# Side-chain preferences of a minibinder against YceD

A phenylalanine sits on a loop near the C-terminus of YceD, the large ribosomal RNA subunit accumulation protein of Gammaproteobacteria. It belongs to a site of hydrophobic side chains and backbone groups, bordered by acidic residues, against which a three-helix, 64-residue minibinder is modelled. All structures and binding changes described here are computational predictions, not experimental observations.

Target sequence: MLNDSLPKYFDPRKYAHHESAIEGYLPLNQLKELCAVLASDEGDAFIHLDFRVDEDRRYIATGSLKTVVQVVCQRCMDSVSQELAVDLSLAFVYDEEHAKNIPSDYDPVVMTDGEVILADMVEQEIILALPIVAYHEESGCNPTAVKYASSTDDAPDDEQKPNPFSILANFKPSKS

Starting binder: NPALLLLKFAAVMRRGGGRRRAERVVEEFLERMPEADPELREEFRPMIEELREFRRERRAERAQ

In silico complex, binder last:
């Protein structure tokens, strides 16, 4: 049946109790943070999720995410296509404290007021699936031309600038 | 790409993933960098050093 309307927000608990599914295409250009690290915002992501309540009364979804993104080849600095196919096994929780108790075979998704923004969740999955380094399959790239044309912009050179990895502090032990 | 690494950590935070998932991101990065060509490794050297320090600090935390 041609049901291609994706919800913007969904309640995972209602979907799990009804054993509903989400399936459809999401334009990549709606995923702002992802597009900031892509070479192009063209294309779509395909998401498929089947919801259920598991044996321990968790709200879960299983399925897949598939997309083709354009990333920057780290050898020649030109665009390269990257196919991503991710198997999803998600558990929906009310807060970060509950996320700590999820078995390792699930990935937690924290609900906001009992709901999830589908696009945000899909964007996060793609970001996590992207390879940190990407190259063209063949080394026929011309890296000399790219290095010759590469920007010579000075990095922000503030001797007192904050640590660019300050986000890592969120994962350090609390002293309180 | 340093922006991508920061986005991965931000995604972990939004998922409520905590220390275990952050360690996985760090481990993936540190495993992939020896495979990168030397010029790319040199460009990311400060980042590599900070992530090794992060991993070292997490080990010290677990020892307590």
């Amino acid at each position: 049946m041609l049901n291609d309307s994706l919800p913007k927000y969904f309640d995972p608990r209602k979907y799990a109790h009804h054993e509903s599914a989400i399936e459809g295409y999401l334009p990549l250009n709606q995923l702002k943070e992802l597009c900031a690290v892509l070479a192009s915002d063209e294309g779509d992501a395909f998401i498929h999720l089947d919801f259920r309540v598991d044996e321990d009364r968790r709200y879960i979804a299983t399925g897949s995410l598939k997309t083709v993104v354009q990333v920057v080849c780290q050898r020649c600095m030109d665009s390269v296509s990257q196919e991503l196919a991710v198997d999803l096994s998600l558990a929906f929780v009310y807060d970060e404290e509950h996320a700590k108790n999820i078995p390792s075979d699930y990935d937690p998704v924290v609900m906001t007021d009992g709901e999830v923004i589908l696009a945000d969740m899909v964007e996060q999955e793609i970001i996590l699936a992207l390879p940190i380094v990407a190259y063209h399959e063949e080394s026929g790239c011309n890296p000399t031309a790219v290095k010759y044309a590469s920007s010579t912009d000075d990095a922000p050179d503030d001797e007192q600038k904050p640590n660019p990895f300050s986000i890592l502090a969120n994962f350090k032990p609390s002293k309180s | 790409n340093p922006a991508l690494l920061l986005l991965k950590f931000a995604a972990v935070m939004r998922r409520g993933g905590g220390r275990r998932r952050a360690e996985r991101v760090v481990e993936e990065f540190l495993e992939r960098m020896p495979e990168a060509d030397p010029e790319l490794r040199e460009e990311f050297r400060p980042m590599i050093e900070e992530l090794r320090e992060f991993r070292r600090e997490r080990r010290a935390e677990r020892a307590q």

Each candidate is made from the best design so far, the incumbent, and compared with it. Mutations always refer to the binder.

## G18S

With G18S, the binder is predicted to bind more strongly. Glycine, in the loop after helix 1, only grazes target F171, whereas serine rests against target P108. A small side chain may both supply contact and restrain the loop. The candidate becomes the incumbent.

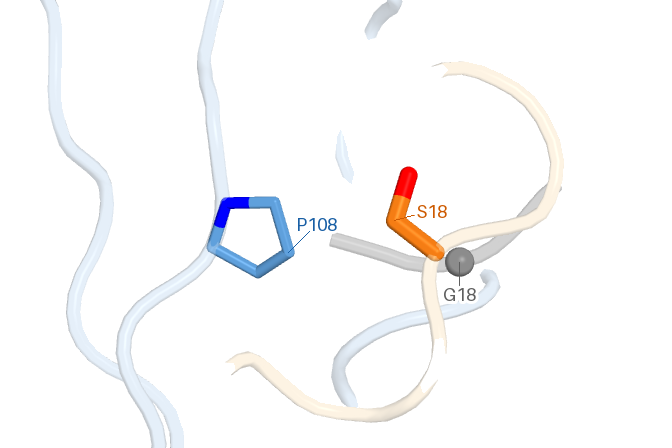
G18S near target P108, with the old binder overlaid on the new pose, the old side chain gray, the new one orange and target residues blue. Dashes in these pictures mark polar contacts in a single prediction; the discussion ignores those that don't recur across predictions.

## R21L

Of the incumbent and the R21L candidate, the better predicted binder is the candidate. This helix 2 position trades salt bridges with target D107 and E125 for packing on P108, whose nonpolar ring plausibly suits leucine. Binder R20 takes over the pairing with D107 and hydrogen-bonds to the target backbone at S104, while binder R15 also reaches P108. R21L is kept.

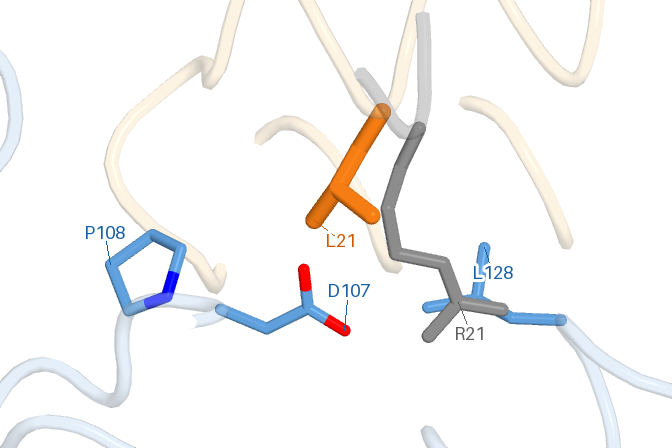
R21L with target D107, P108 and L128, the old binder overlaid on the new pose.

## K8R

As a result of K8R, much predicted affinity is lost. Lysine, on helix 1, hydrogen-bonds to the backbone of target I127, L128 and L130; with arginine, no reliable complex emerges. The charge is preserved, so the likely problem is fitting a broad guanidinium group where a compact amine sat.

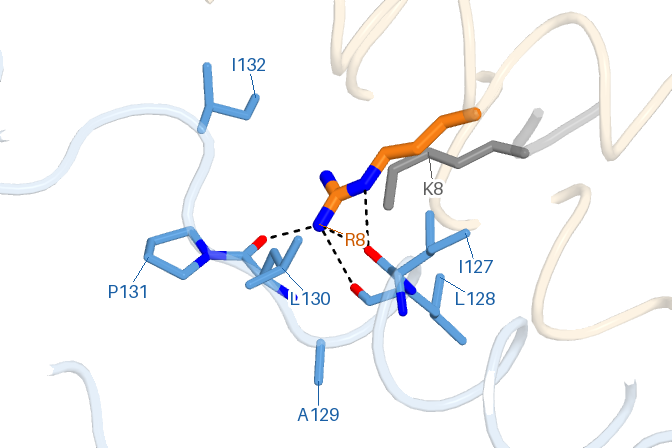
K8R beside target residues I127 to I132.

## L7A

Predicted binding after L7A is essentially unchanged. Leucine on helix 1 touches target E33, V37 and I127, while alanine retains only I127, and binder R14 loses its salt bridge to E33. These contacts appear to contribute little. The incumbent stays.

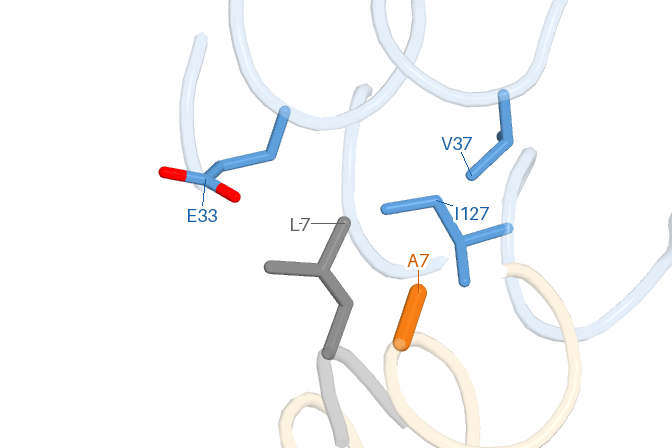
L7A with target E33, V37 and I127.

## L40A

If the binder carries L40A, it is expected to bind about as strongly. Neither residue at this helix 3 position holds a lasting target contact in this comparison, which may explain the tolerance. The pose shifts, bringing binder E35 to target Y135 and binder E50 to target L168, without net benefit. Leucine is retained.

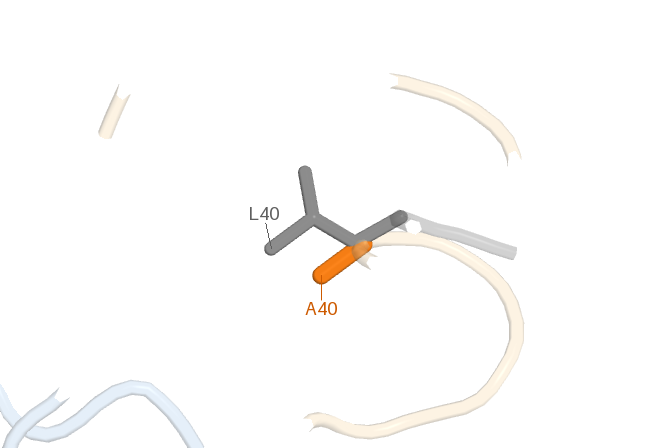
L40A, with the old binder overlaid on the new pose and no target residue near enough to draw.

## P2Y and A22M

Between the incumbent and the P2Y, A22M candidate, the prediction favors the candidate. On helix 1, tyrosine gives up proline's contact with target P164 and forms no stable replacement here. On helix 2, methionine reaches target F171, which alanine did not, and binder R19 joins it. A flexible nonpolar chain suits an aromatic face, but neither mutation is tested alone. Both are carried forward.

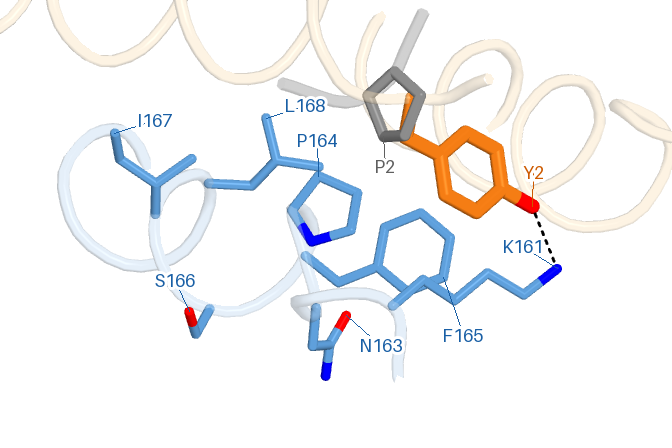
P2Y beside the target segment containing P164 and F165.

## M47A and E50M

Together, M47A and E50M bring a gain in predicted affinity. Both helix 3 positions touch target F165 before and after, although position 47 loses target P164. Binder L5 and F9 now also meet F165, and binder R32 meets target I132. The pair may let the phenylalanine settle between helices 1 and 3. This candidate becomes the incumbent.

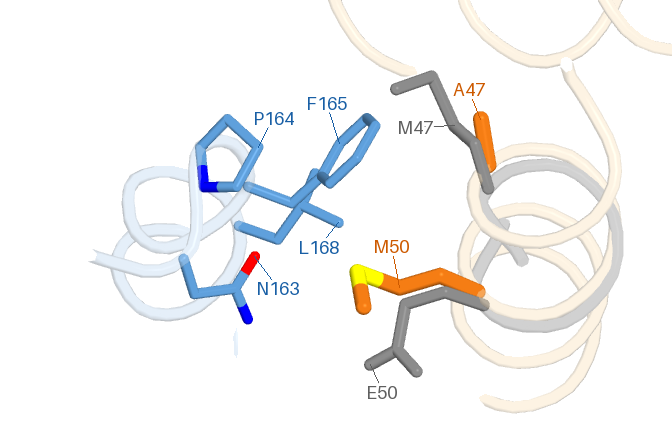
M47A and E50M with target P164, F165 and L168.

## M50E

Reverting position 50 by M50E leaves modelled binding about the same. Glutamate lies against target F165 as methionine does, presumably through its methylene groups. This suggests that the preceding gain owes more to the smaller residue at 47. The incumbent keeps M50.

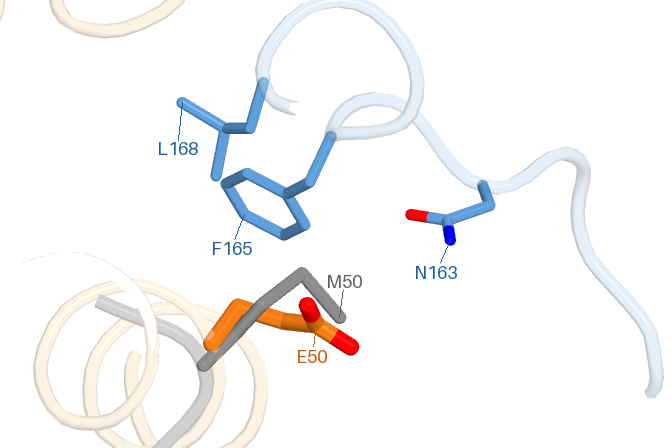
M50E with target N163, F165 and L168.

## F9M and L21I

With F9M and L21I, the binder is predicted to bind less strongly. M9, on helix 1, keeps target F165 and I167 and adds L168, but lacks an aromatic ring. The β-branched I21 exchanges target P108 for L128, and binder R15 loses its hydrogen bond to the P108 backbone. Either mutation could be responsible, and neither is kept.

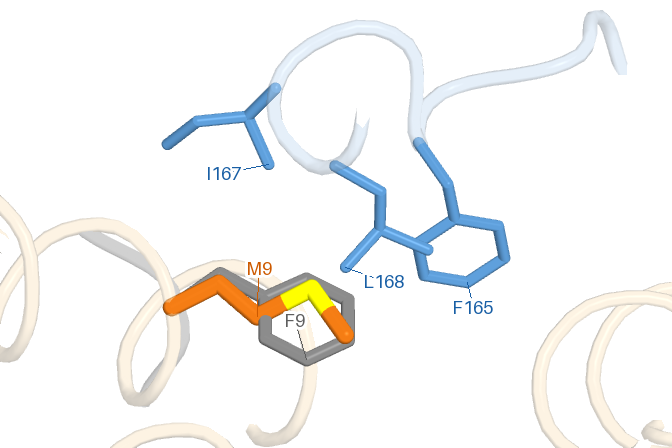
F9M with target F165, I167 and L168.

## E35I

Of the incumbent and the E35I candidate, the incumbent is by far the better predicted binder. Glutamate on helix 2 merely brushes target Y135, and isoleucine makes no persistent contact, so direct contacts explain little. The effect may be indirect: although some contacts form elsewhere, binder L5 and R32 leave target I132, and binder D37 loses its salt bridge to target R75.

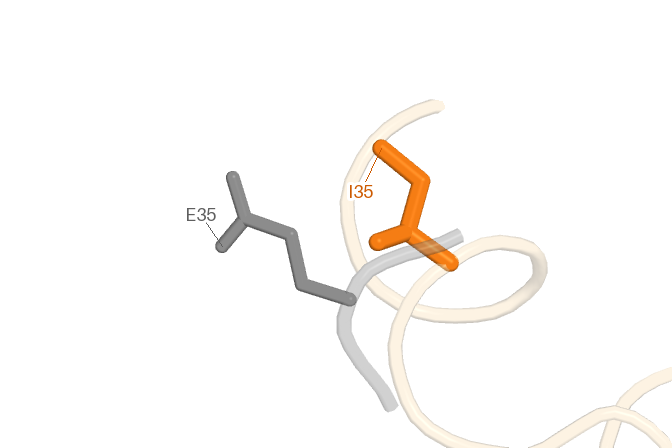
E35I, with no target residue near enough to draw.

## K8R and M50R

As a result of K8R and M50R, predicted affinity falls sharply. No credible pose remains to replace the backbone hydrogen bonds of K8 or the packing of M50 on target F165. K8R alone has a similar effect, so this candidate says little about arginine at 50.

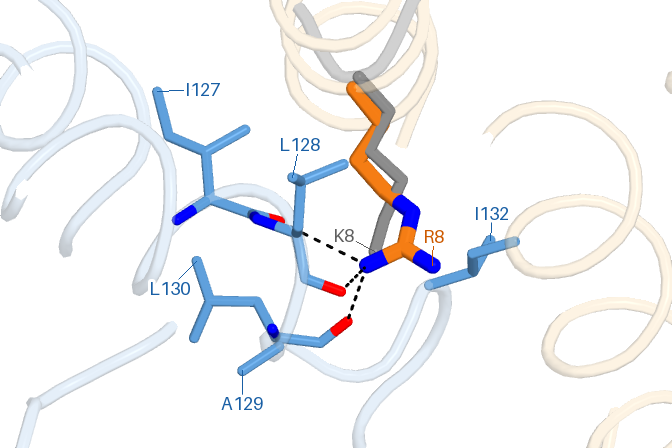
K8R with target I127, L128, L130 and I132.

## S18Y and R19G

Computed binding after S18Y and R19G is greatly reduced. Tyrosine abandons serine's contact with target P108 and scarcely reaches F171, while glycine removes arginine's packing on F171. The ring may be too large for the loop, and glycine may loosen the start of helix 2, but their effects cannot be separated.

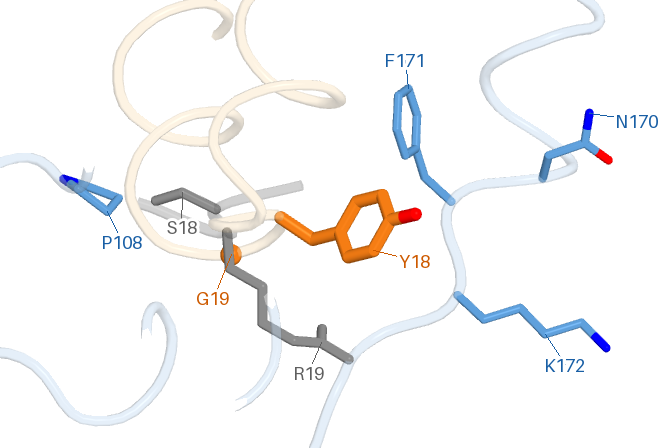
S18Y and R19G with target P108, N170, F171 and K172.

## L5Y

If the binder carries L5Y, it is expected to bind far less strongly. Leucine on helix 1 spans target I132 and F165, whereas tyrosine keeps only I132. Binder K8 also loses its packing on target L128, and binder D37 its bonds to target R75 and Y135. The larger ring seems to disturb the seating of the binder well beyond its own position.

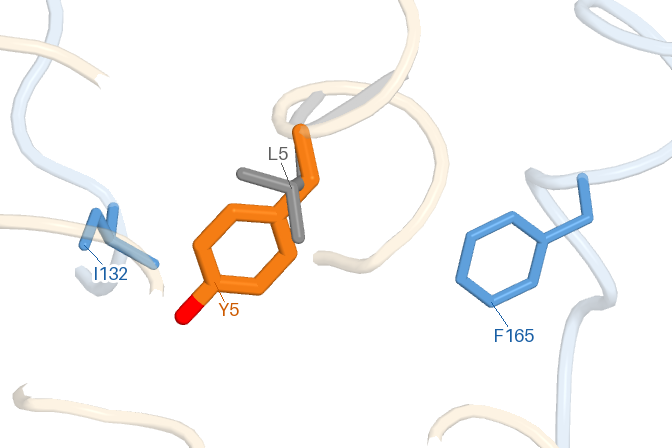
L5Y with target I132 and F165.

## L7F and D37N

Between the incumbent and the L7F, D37N candidate, the prediction favors the incumbent. Phenylalanine keeps leucine's partners and adds target A36. In the loop before helix 3, neutral asparagine gives up aspartate's salt bridge to target R75 and its contacts with Y135, bonding instead to the target backbone at Q74. Losing the charge is a plausible cause, though it is not isolated.

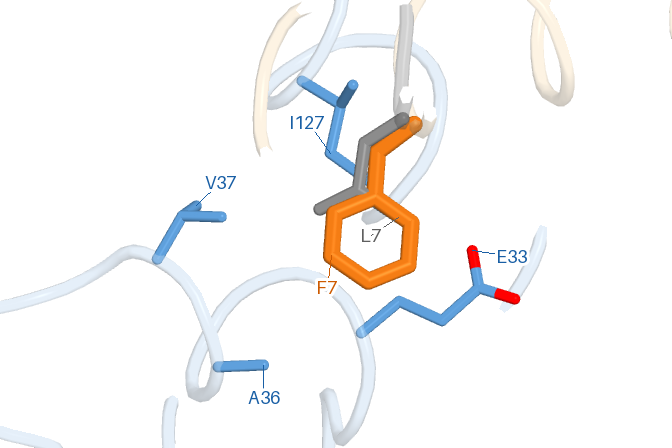
L7F with target E33, A36, V37 and I127.

## K8V and A36L

With K8V and A36L, much predicted affinity is lost, and the pose becomes too uncertain to interpret. Valine cannot reproduce lysine's side-chain hydrogen bonds to the target backbone. Binder A36, a loop residue, only skims target Y135, so K8V is the likelier cause, though leucine may contribute.

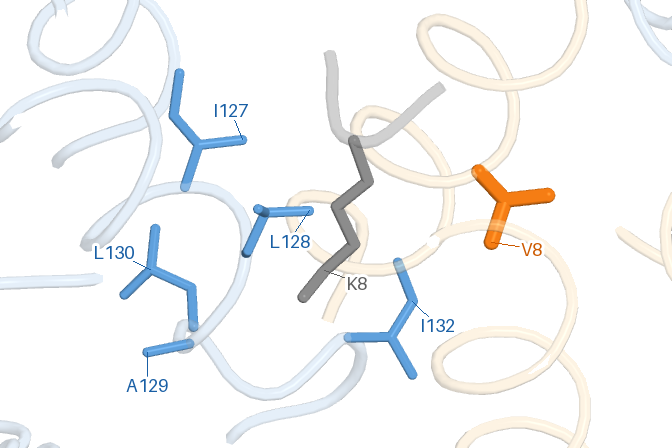
K8V with target I127, L128, L130 and I132, the variant overlaid on the earlier design's pose.

## E43Q

Predicted binding after E43Q is much as before. Glutamate on helix 3 has no regular target partner, and glutamine only grazes target A149 and D153. The charge appears dispensable at this peripheral position. The incumbent stays.

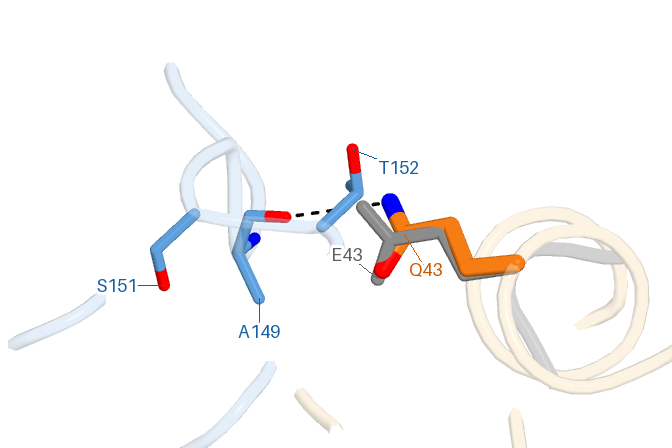
E43Q near target A149, S151 and T152.

## F54Y

With F54Y, the binder is expected to bind about as strongly. Phenylalanine on helix 3 lies against target L168 and F171, whereas tyrosine makes only a glancing contact with K172, and binder E61 leaves target P173. These losses evidently matter little in the model. F54 is retained.

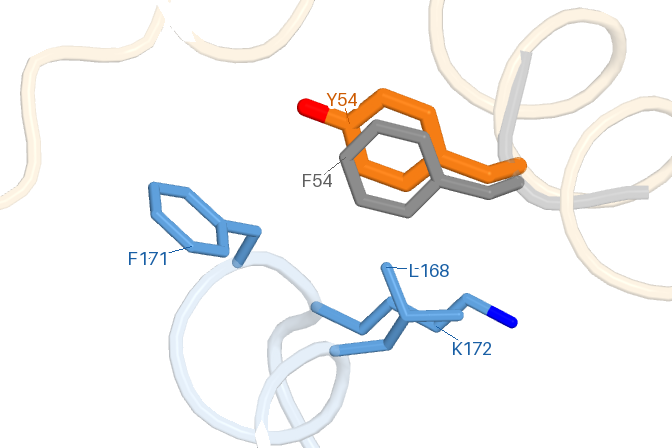
F54Y with target L168, F171 and K172.

## K8T

Of the incumbent and the K8T candidate, the incumbent is predicted to bind much better. Threonine touches target I132 but makes none of lysine's backbone hydrogen bonds, probably because it is too short. Binder A11 also loses target Q124, and binder R15 moves from target P108 and V109 to L128. Together with K8R, this suggests that neither polarity nor charge alone can replace lysine.

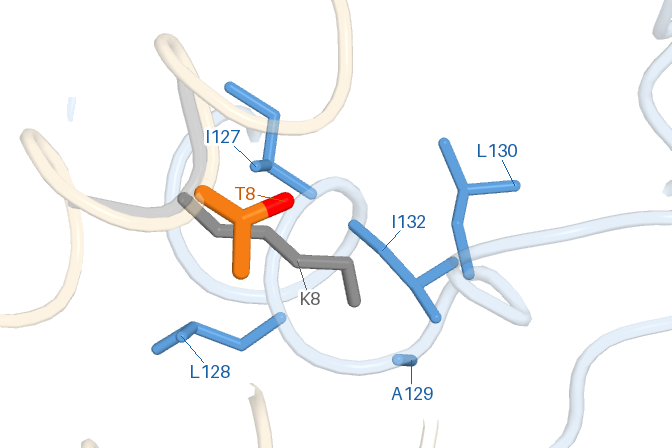
K8T with target I127, L128, L130 and I132.

## L5I

As a result of L5I, predicted affinity drops steeply. Isoleucine still touches target I132 and F165, so its own contacts do not explain the loss. Despite new contacts elsewhere, binder K8 loses its packing on target L128 and binder D37 its bonds to target R75 and Y135, as with L5Y. Both results suggest that leucine's exact shape helps position the binder.

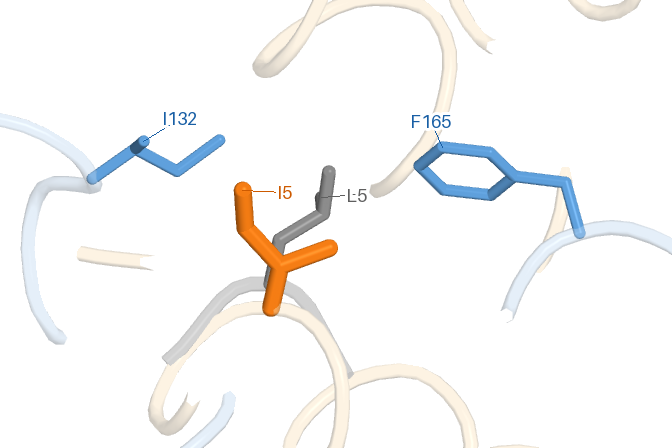
L5I with target I132 and F165.

## The final design

The best design carries P2Y, G18S, R21L, A22M, M47A and E50M. It is predicted to bind far more strongly than the starting binder, with a confidently modelled interface.

Final binder: NYALLLLKFAAVMRRGGSRRLMERVVEEFLERMPEADPELREEFRPAIEMLREFRRERRAERAQ

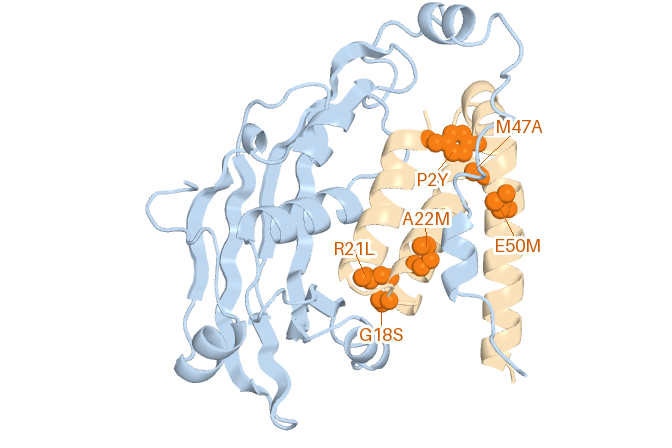
The final complex, with the target pale blue, the binder pale orange and side chains that differ from the start as orange spheres.

## What YceD asks of a binder

The predictions favor, above all, lysine at binder position 8, bonded to the backbone of target I127, L128 and L130, and leucine at position 5, spanning target I132 and F165. Even close substitutes fare badly at both. Around F165, they favor a small residue at 47 and accept methionine or glutamate at 50. Against target P108, serine at 18 and leucine at 21 are preferred.

Evidence from paired mutations, which is less certain, supports methionine at 22 and arginine at 19 against target F171, phenylalanine at 9 against F165 and I167, and aspartate at 37 opposite R75. Binder R15 bonds to target Q124 and E125 but is never mutated.

Binder positions 7, 40, 43 and 54 tolerate the single substitutions tried, without predicted gain. The changes to avoid are replacing K8 or L5, putting isoleucine at 35, and combining a bulky residue at 18 with glycine at 19. Loss of the salt bridge from binder D37 to target R75 recurs among candidates predicted to be weaker, so that pairing is probably worth preserving.